The target is the phosphocarrier protein HPr from the Terrabacteria group.

Target sequence: MYTEKIVIKNKTGLHARPASELVELSSKFQSEIILMVEDDDEVNAKSIISVLSGGIMPDTEVLLQVEGTDEKEAGAALSEFLHNLPD

Starting binder sequence: SNPEEKEAAREFDMIRKESAELLARLIKEAKNSKDPKVKGKYLEYKEDAPIVIAAIKAKKKKELARLRKKAKLEALLNQ

The predicted pose of the binder on its target:
Amino acid sequence: MYTEKIVIKNKTGLHARPASELVELSSKFQSEIILMVEDDDEVNAKSIISVLSGGIMPDTEVLLQVEGTDEKEAGAALSEFLHNLPD
Amino acid sequence: SNPEEKEAAREFDMIRKESAELLARLIKEAKNSKDPKVKGKYLEYKEDAPIVIAAIKAKKKKELARLRKKAKLEALLNQ
């Protein structure tokens, strides 16, 4: 399982366009992709409903968890995306 | 209210509006799509869009309450 703690640094967090882009990227992979947020809320990175409901604001720390046959590739791609969210 | 609370309220309102606009677009695209995978999501998006909006409002309420308590404590400590 790929795991990494990432702090969301862009000005809007994971809402609207970044949320759509996250879901689109995540959906390219077979692995399960979960963002753990405070209070053990799980956000399914392949579901736009889940991502938007997660309410991930700027400066939120998430735990990226990726598990599957392509978890290394998916984890690297998601890590790069989350670290490089546009302002 | 205090400046921190006002700014947070404005940010949550903007995020709620942007999320509502995105969901409306996704619902319309799913309803009109010829791709069965995309079209199959229409009912999910339509039924769950109010749930997303409610979740954002609940997070707003929780955060504003936290900021209000913070301001009250700071005022008491400065007496």
């Amino acid at each position: 399982m790929y795991t990494e703690k990432i702090v969301i640094k862009n000005k809007t967090g994971l809402h609207a366009r970044p949320a759509s882009e996250l879901v689109e990227l995540s959906s390219k992979f077979q692995s399960e992709i979960i963002l753990m947020v405070e209070d053990d809320d799980e956000v399914n990175a392949k579901s736009i409903i889940s991502v938007l409901s997660g309410g991930i604001m700027p400066d939120t720390e998430v735990l990226l968890q990726v598990e599957g046959t392509d978890e290394k590739e998916a984890g690297a791609a998601l890590s790069e995306f989350l670290h490089n969210l546009p302002d | 209210s205090n400046p921190e609370e006002k700014e947070a309220a404005r940010e949550f309102d903007m995020i709620r509006k942007e999320s509502a606009e995105l969901l409306a677009r996704l619902i319309k695209e799913a309803k009109n799509s010829k791709d069965p995978k995309v079209k199959g999501k229409y009912l999910e998006y339509k039924e769950d869009a109010p749930i997303v909006i409610a979740a954002i409002k609940a997070k707003k309420k929780k955060e504003l309450a936290r900021l209000r308590k913070k301001a009250k404590l700071e005022a008491l400590l400065n007496q």

All structures were generated by a model, and every effect on binding was predicted from them rather than measured.

## Trial 1: I15Q

The binder mutation I15Q, in helix 1, was a predicted improvement on the starting design. Isoleucine had packed against target H15 and M57. Glutamine kept those contacts and added hydrogen bonds to the backbone of target T12 and I56, which a hydrocarbon side chain cannot make. Binder S19 also came to rest against target L52. I15Q became the baseline.

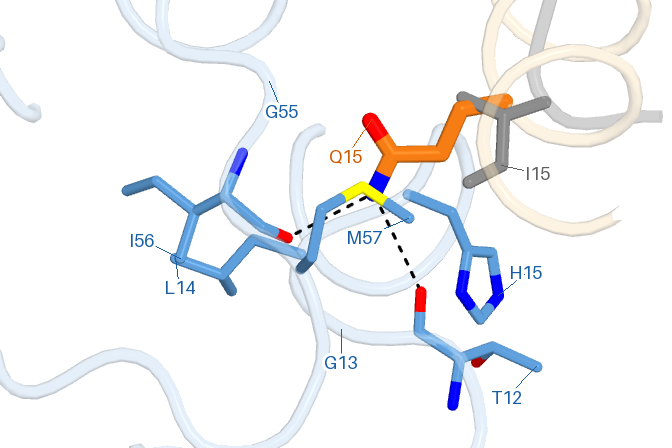
I15Q, with the old side chain in gray, the new one in orange, and target residues including T12, H15, I56 and M57 in blue. In every panel, a dashed line is a polar contact in that particular model; the text goes by what most predictions agree on, which may be fewer bonds.

## Trial 2: E11K and E18V

Helix 1 was altered by E11K and E18V, and the binder's predicted grip loosened. The glutamates had only grazed the target, whereas the lysine lay against target M57 and the valine against target A16. However, binder Q15 lost its hydrogen bonds to the target backbone, which may have outweighed the new packing. Neither mutation could be blamed alone, and both were dropped.

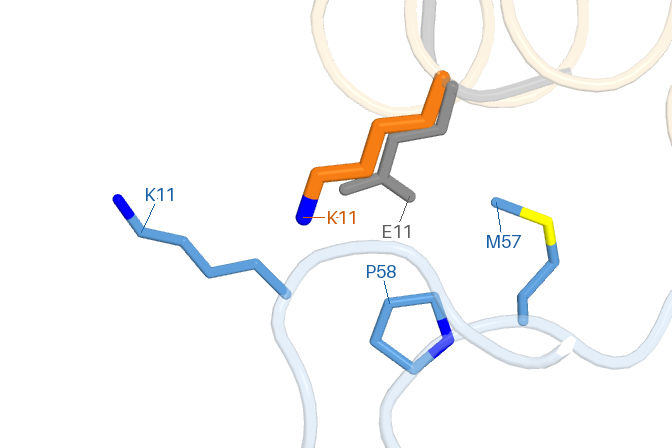
E11K beside target K11, M57 and P58.

## Trial 3: F12W

The model indicated that F12W strengthened the interface. Phenylalanine at this helix 1 position had contacted target M57, and the larger tryptophan reached G55 as well. Glycine leaves its backbone exposed, which plausibly suits a broad, flat ring. Binder Q15 also gained contact with target G55, though it lost its hydrogen bond to target T12. F12W joined the baseline.

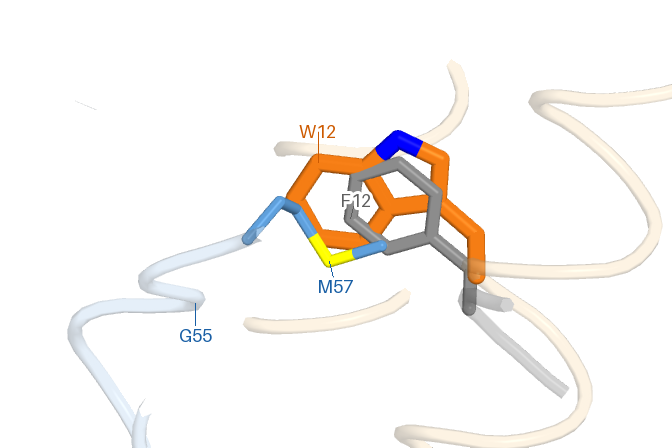
F12W with target G55 and M57.

## Trial 4: E44W

E44W, in helix 2, was a large predicted regression from the baseline. Glutamate had only brushed target I49. With tryptophan, the model could not place the binder reliably, so there were no new contacts to explain the loss. E44 stayed.

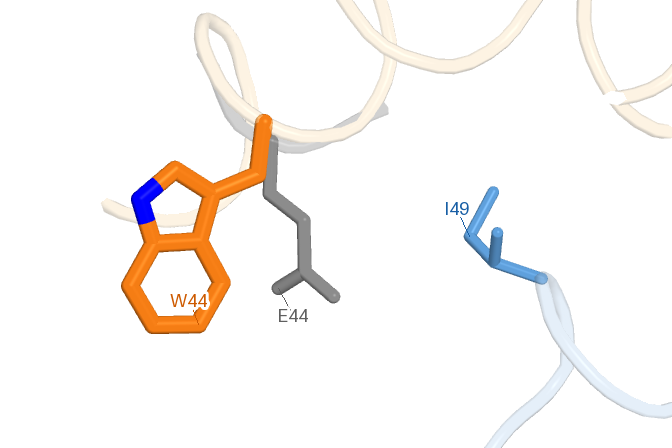
E44W near target I49.

## Trial 5: Q15K

With Q15K, the binder's modelled hold on the target slackened. Lysine kept glutamine's contacts with target G55 and M57 and formed a hydrogen bond to the backbone of target L14, but it gave up the packing on target H15. That loss, or the positive charge, may have cost more than the new bond supplied. Q15 was retained.

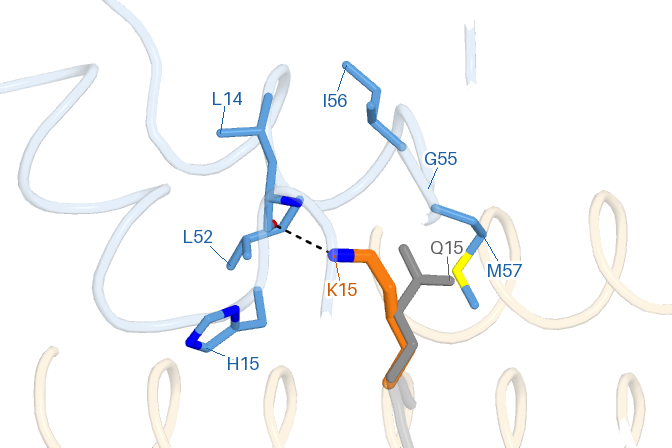
Q15K among target L14, H15, G55 and M57.

## Trial 6: K59L

According to the model, K59L in helix 2 greatly weakened the interface. In the baseline, the lysine formed a salt bridge with target D41 and lay against target G54. Leucine, shorter and uncharged, contacted target G55 instead, while binder W12 and Q15 lost their own contacts with that glycine. The missing charge pair and the disturbed helix 1 packing probably both contributed. The mutation was discarded.

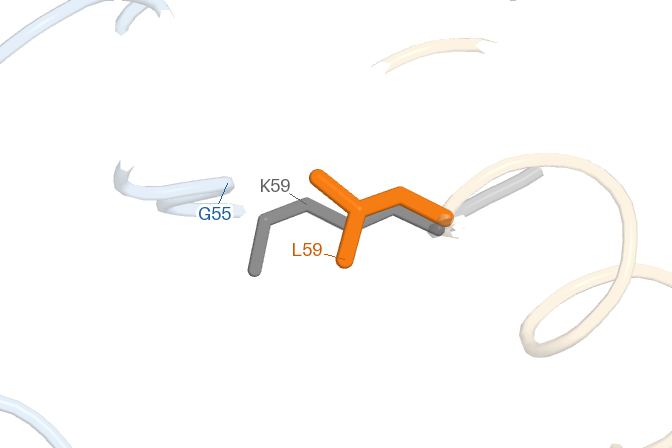
K59L near target G55, with the old binder laid onto the new pose.

## Trial 7: W12Y and K59Y

The pair W12Y and K59Y fell far below the baseline in predicted binding. It replaced the tryptophan covering target G55 and M57 with a smaller ring and removed the charge that paired with target D41. No dependable binding arrangement emerged, so the damage could not be traced to particular contacts or divided between the mutations. Neither was kept.

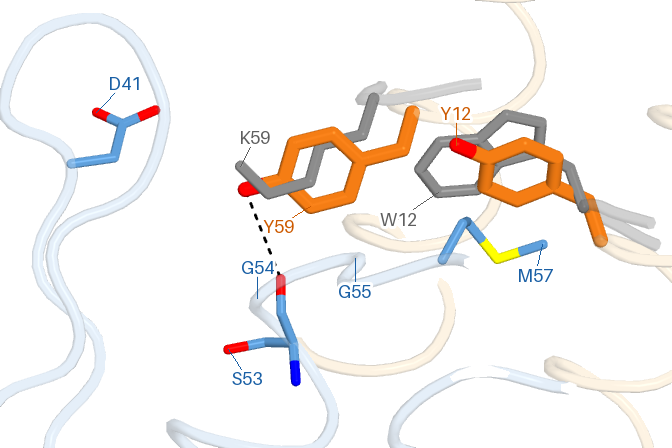
W12Y and K59Y with target D41, G54, G55 and M57.

## Trial 8: Q15I

Q15I returned this binder position to its starting residue, and the predicted grip loosened. Isoleucine still packed against target H15 and M57 but lacked glutamine's contact with G55. The result agreed with trial 1 and suggested that hydrophobic packing alone did not make full use of this site. The baseline kept Q15.

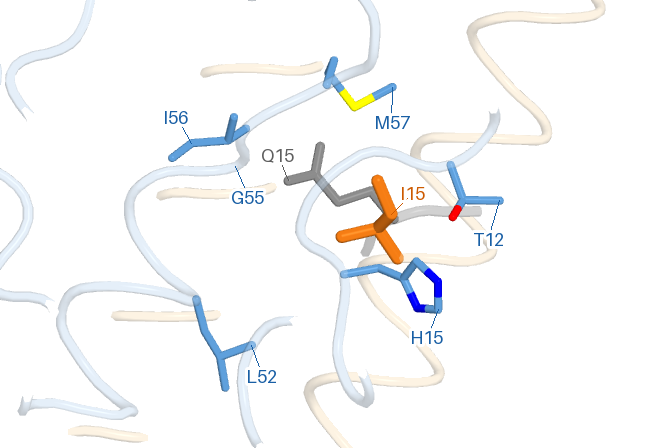
Q15I beside target T12, H15, G55 and M57.

## Trial 9: E18I

The model found a weaker interface with E18I. Glutamate had lain at the fringe of target H15 and A16. Isoleucine packed against A16, but neighboring binder S19 lost contact with target L52. As in trial 2, a branched hydrophobic residue reached A16 without an overall gain, perhaps because a polar group better suited the nearby target histidine. E18 remained.

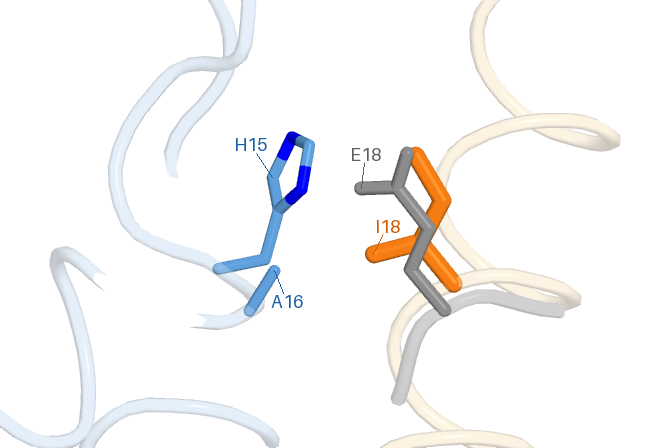
E18I next to target H15 and A16.

## Trial 10: W12I

W12I was a major step back from the baseline in computed binding. Isoleucine touched target M57 but no longer reached G55. Binder Q15 regained its hydrogen bond to target T12 yet lost contact with G55, and binder K59 parted from target D41 and G54. These wider changes suggested that the large ring helped seat both helices. W12 was kept.

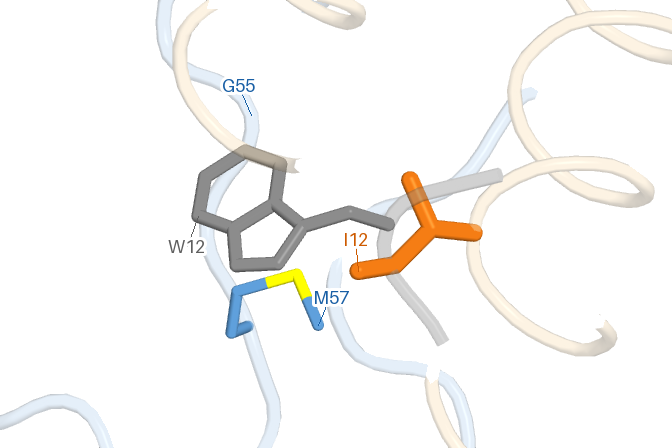
W12I with target G55 and M57.

## Trial 11: E11L

The binder was altered by E11L, which tightened its predicted grip. Glutamate had scarcely met target M57, whereas leucine packed against both M57 and P58, nonpolar residues that suit a hydrocarbon partner. Binder M14 also gained contact with target T12. The benefit likely came from extending the hydrophobic patch beside binder W12. E11L entered the baseline.

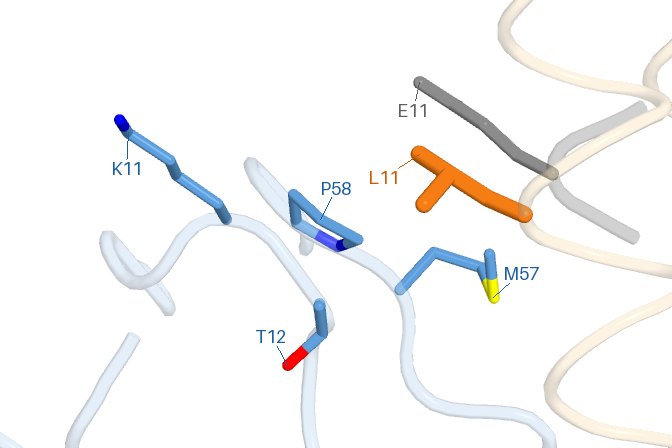
E11L among target K11, T12, M57 and P58.

## Trial 12: E18M and S19Y

In the model, E18M and S19Y together weakened the interface severely. In the baseline's helix 1, E18 now formed a hydrogen bond to target H15, and S19 sat against target L52. Methionine would forfeit that bond, and tyrosine might crowd a space that fitted serine. Both explanations remained conjecture, because the variant could not be positioned with confidence. The pair was dropped.

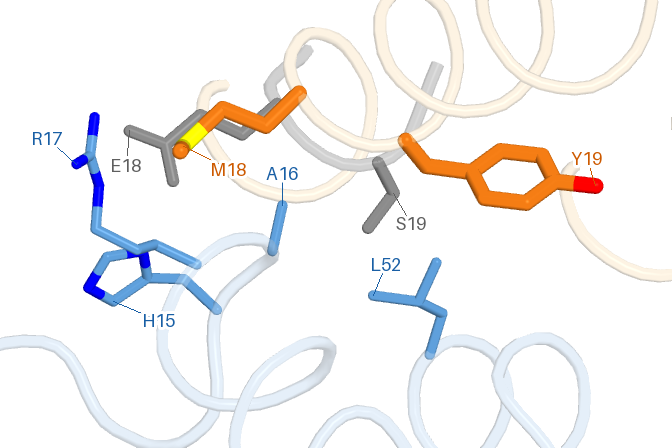
E18M and S19Y near target H15, A16, R17 and L52.

## Trial 13: I56L

I56L, in binder helix 2, improved on the baseline's predicted binding. Isoleucine had skimmed target L52, and leucine made similarly faint contact with L52, S53 and G55. Meanwhile, binder L11 lost its packing on target M57, and binder A55 its packing on target S53. The contacts did not explain the gain. I56L was carried forward.

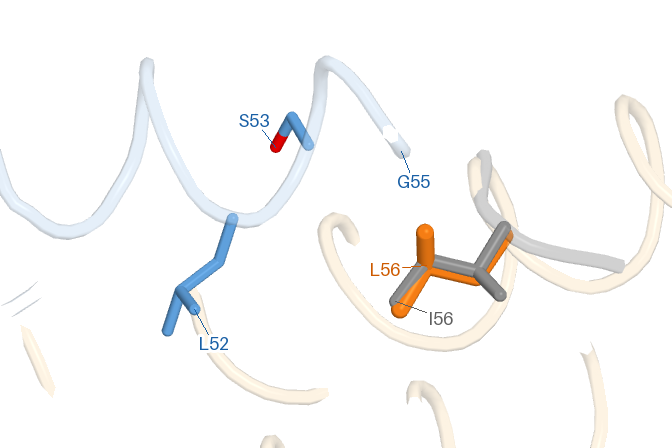
Binder I56L beside target L52, S53 and G55.

## Trial 14: E44A

E44A left the binder's expected grip about as it was. Glutamate had made only glancing contact with target I49, and alanine made no consistent contact with the target. The glutamate therefore seemed to contribute little, although trial 4 had shown that not every replacement was tolerated. The baseline retained E44.

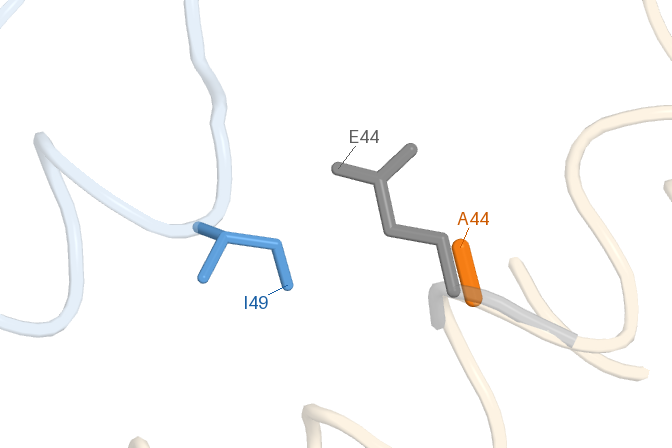
E44A near target I49.

## Trial 15: Q15Y and L26W

The model judged that Q15Y with L26W weakened the interface. In this baseline, Q15 formed hydrogen bonds to the backbone of target T12 and I56. Tyrosine bonded to the backbone of target L14 instead and packed more widely, across L14, H15, L52, G55 and M57. Farther along helix 1, W26 contacted target I48 just as leucine had. Broader contact thus brought no net benefit, though either mutation could have been responsible. Both were discarded.

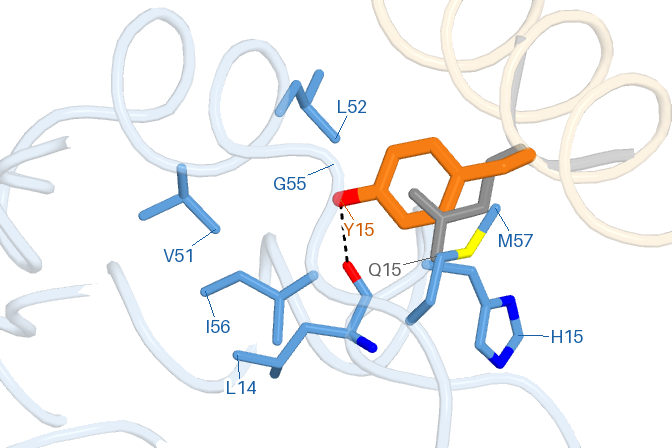
Q15Y among target L14, H15, L52, G55 and M57.

## Trial 16: E44G and K59L

Combining E44G and K59L gave a predicted regression from the baseline. Glycine had no lasting contact with the target, and leucine exchanged the salt bridge to target D41 for marginal contacts with target S53, G54 and G55. Trial 6 made K59L the likelier cause, although glycine can also destabilize a helix. Neither mutation was adopted.

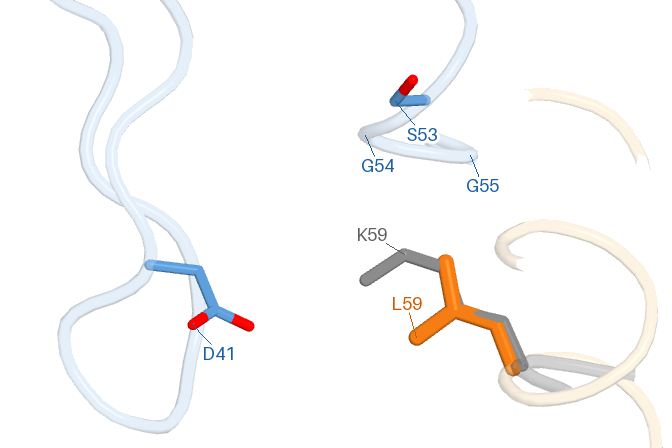
K59L with target D41, S53, G54 and G55.

## Trial 17: Q15H and D48G

The binder was altered by Q15H and D48G, and its modelled grip tightened. The new histidine kept the hydrogen bond to the backbone of target T12 and the packing on target H15 and M57, but not the bond to target I56. In helix 2, aspartate had rested against target I49, which glycine hardly touched.

Elsewhere, binder A55 regained contact with target S53, and binder K59 gained hydrogen bonds to the backbone of target S53 and G54. Binder L22 lost contact with target L52, as did binder Y45 with target I49. Removing a charge beside a hydrophobic residue may have helped, as may the more rigid histidine, but neither mutation was tested alone. Both were kept.

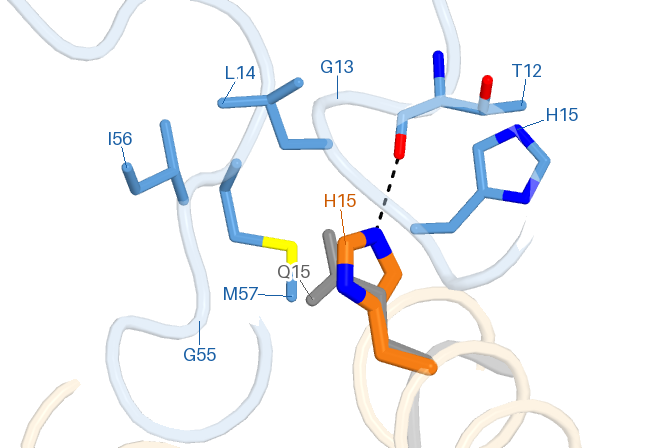
Binder Q15H beside target T12, H15, I56 and M57.

## The best design and what the target favored

The best design came from trial 17 and carried E11L, F12W, I15H, D48G and I56L relative to the start. Its predicted binding was far better than that of the starting design, and its interface was modelled with confidence.

Final binder sequence: SNPEEKEAARLWDMHRKESAELLARLIKEAKNSKDPKVKGKYLEYKEGAPIVIAALKAKKKKELARLRKKAKLEALLNQ

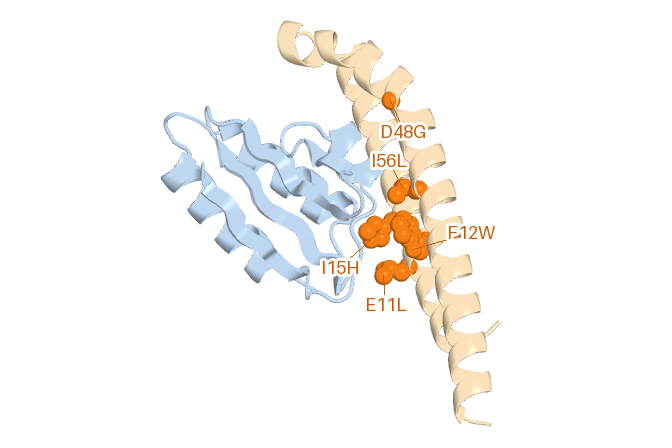
The whole final complex, with the target in pale blue, the binder in pale orange, and side chains that differ from the start as orange spheres.

On binder helix 1, the predictions favored leucine at position 11 against target P58 and a broad tryptophan ring at 12 over target G55 and M57. Position 15 did best with glutamine or histidine, polar side chains able to bond to the backbone of target T12 while packing on target H15 and M57. The predictions also favored keeping E18 as a hydrogen-bond partner for target H15. On helix 2, they favored lysine at 59, paired with target D41, and leucine over isoleucine at 56. Glycine at 48 was supported only in combination with histidine at 15.

The rest of the modelled interface was not tested residue by residue. Binder L22, L23, L26, Y45 and V52 covered the hydrophobic patch formed by target A16, I48, I49 and L52, and binder M14 lay against target T12 and H15. The small binder residues S19 and A55 met target L52 and S53, respectively, while binder K62 paired with target D39.

The predictions argued against isoleucine at binder positions 12, 15 or 18, lysine at 15, tryptophan at the peripheral position 44, and loss of the positive charge at 59. Overall, they favored added hydrophobic contact around target M57 and P58, with the polar partners of the target's backbone and acidic residues left in place.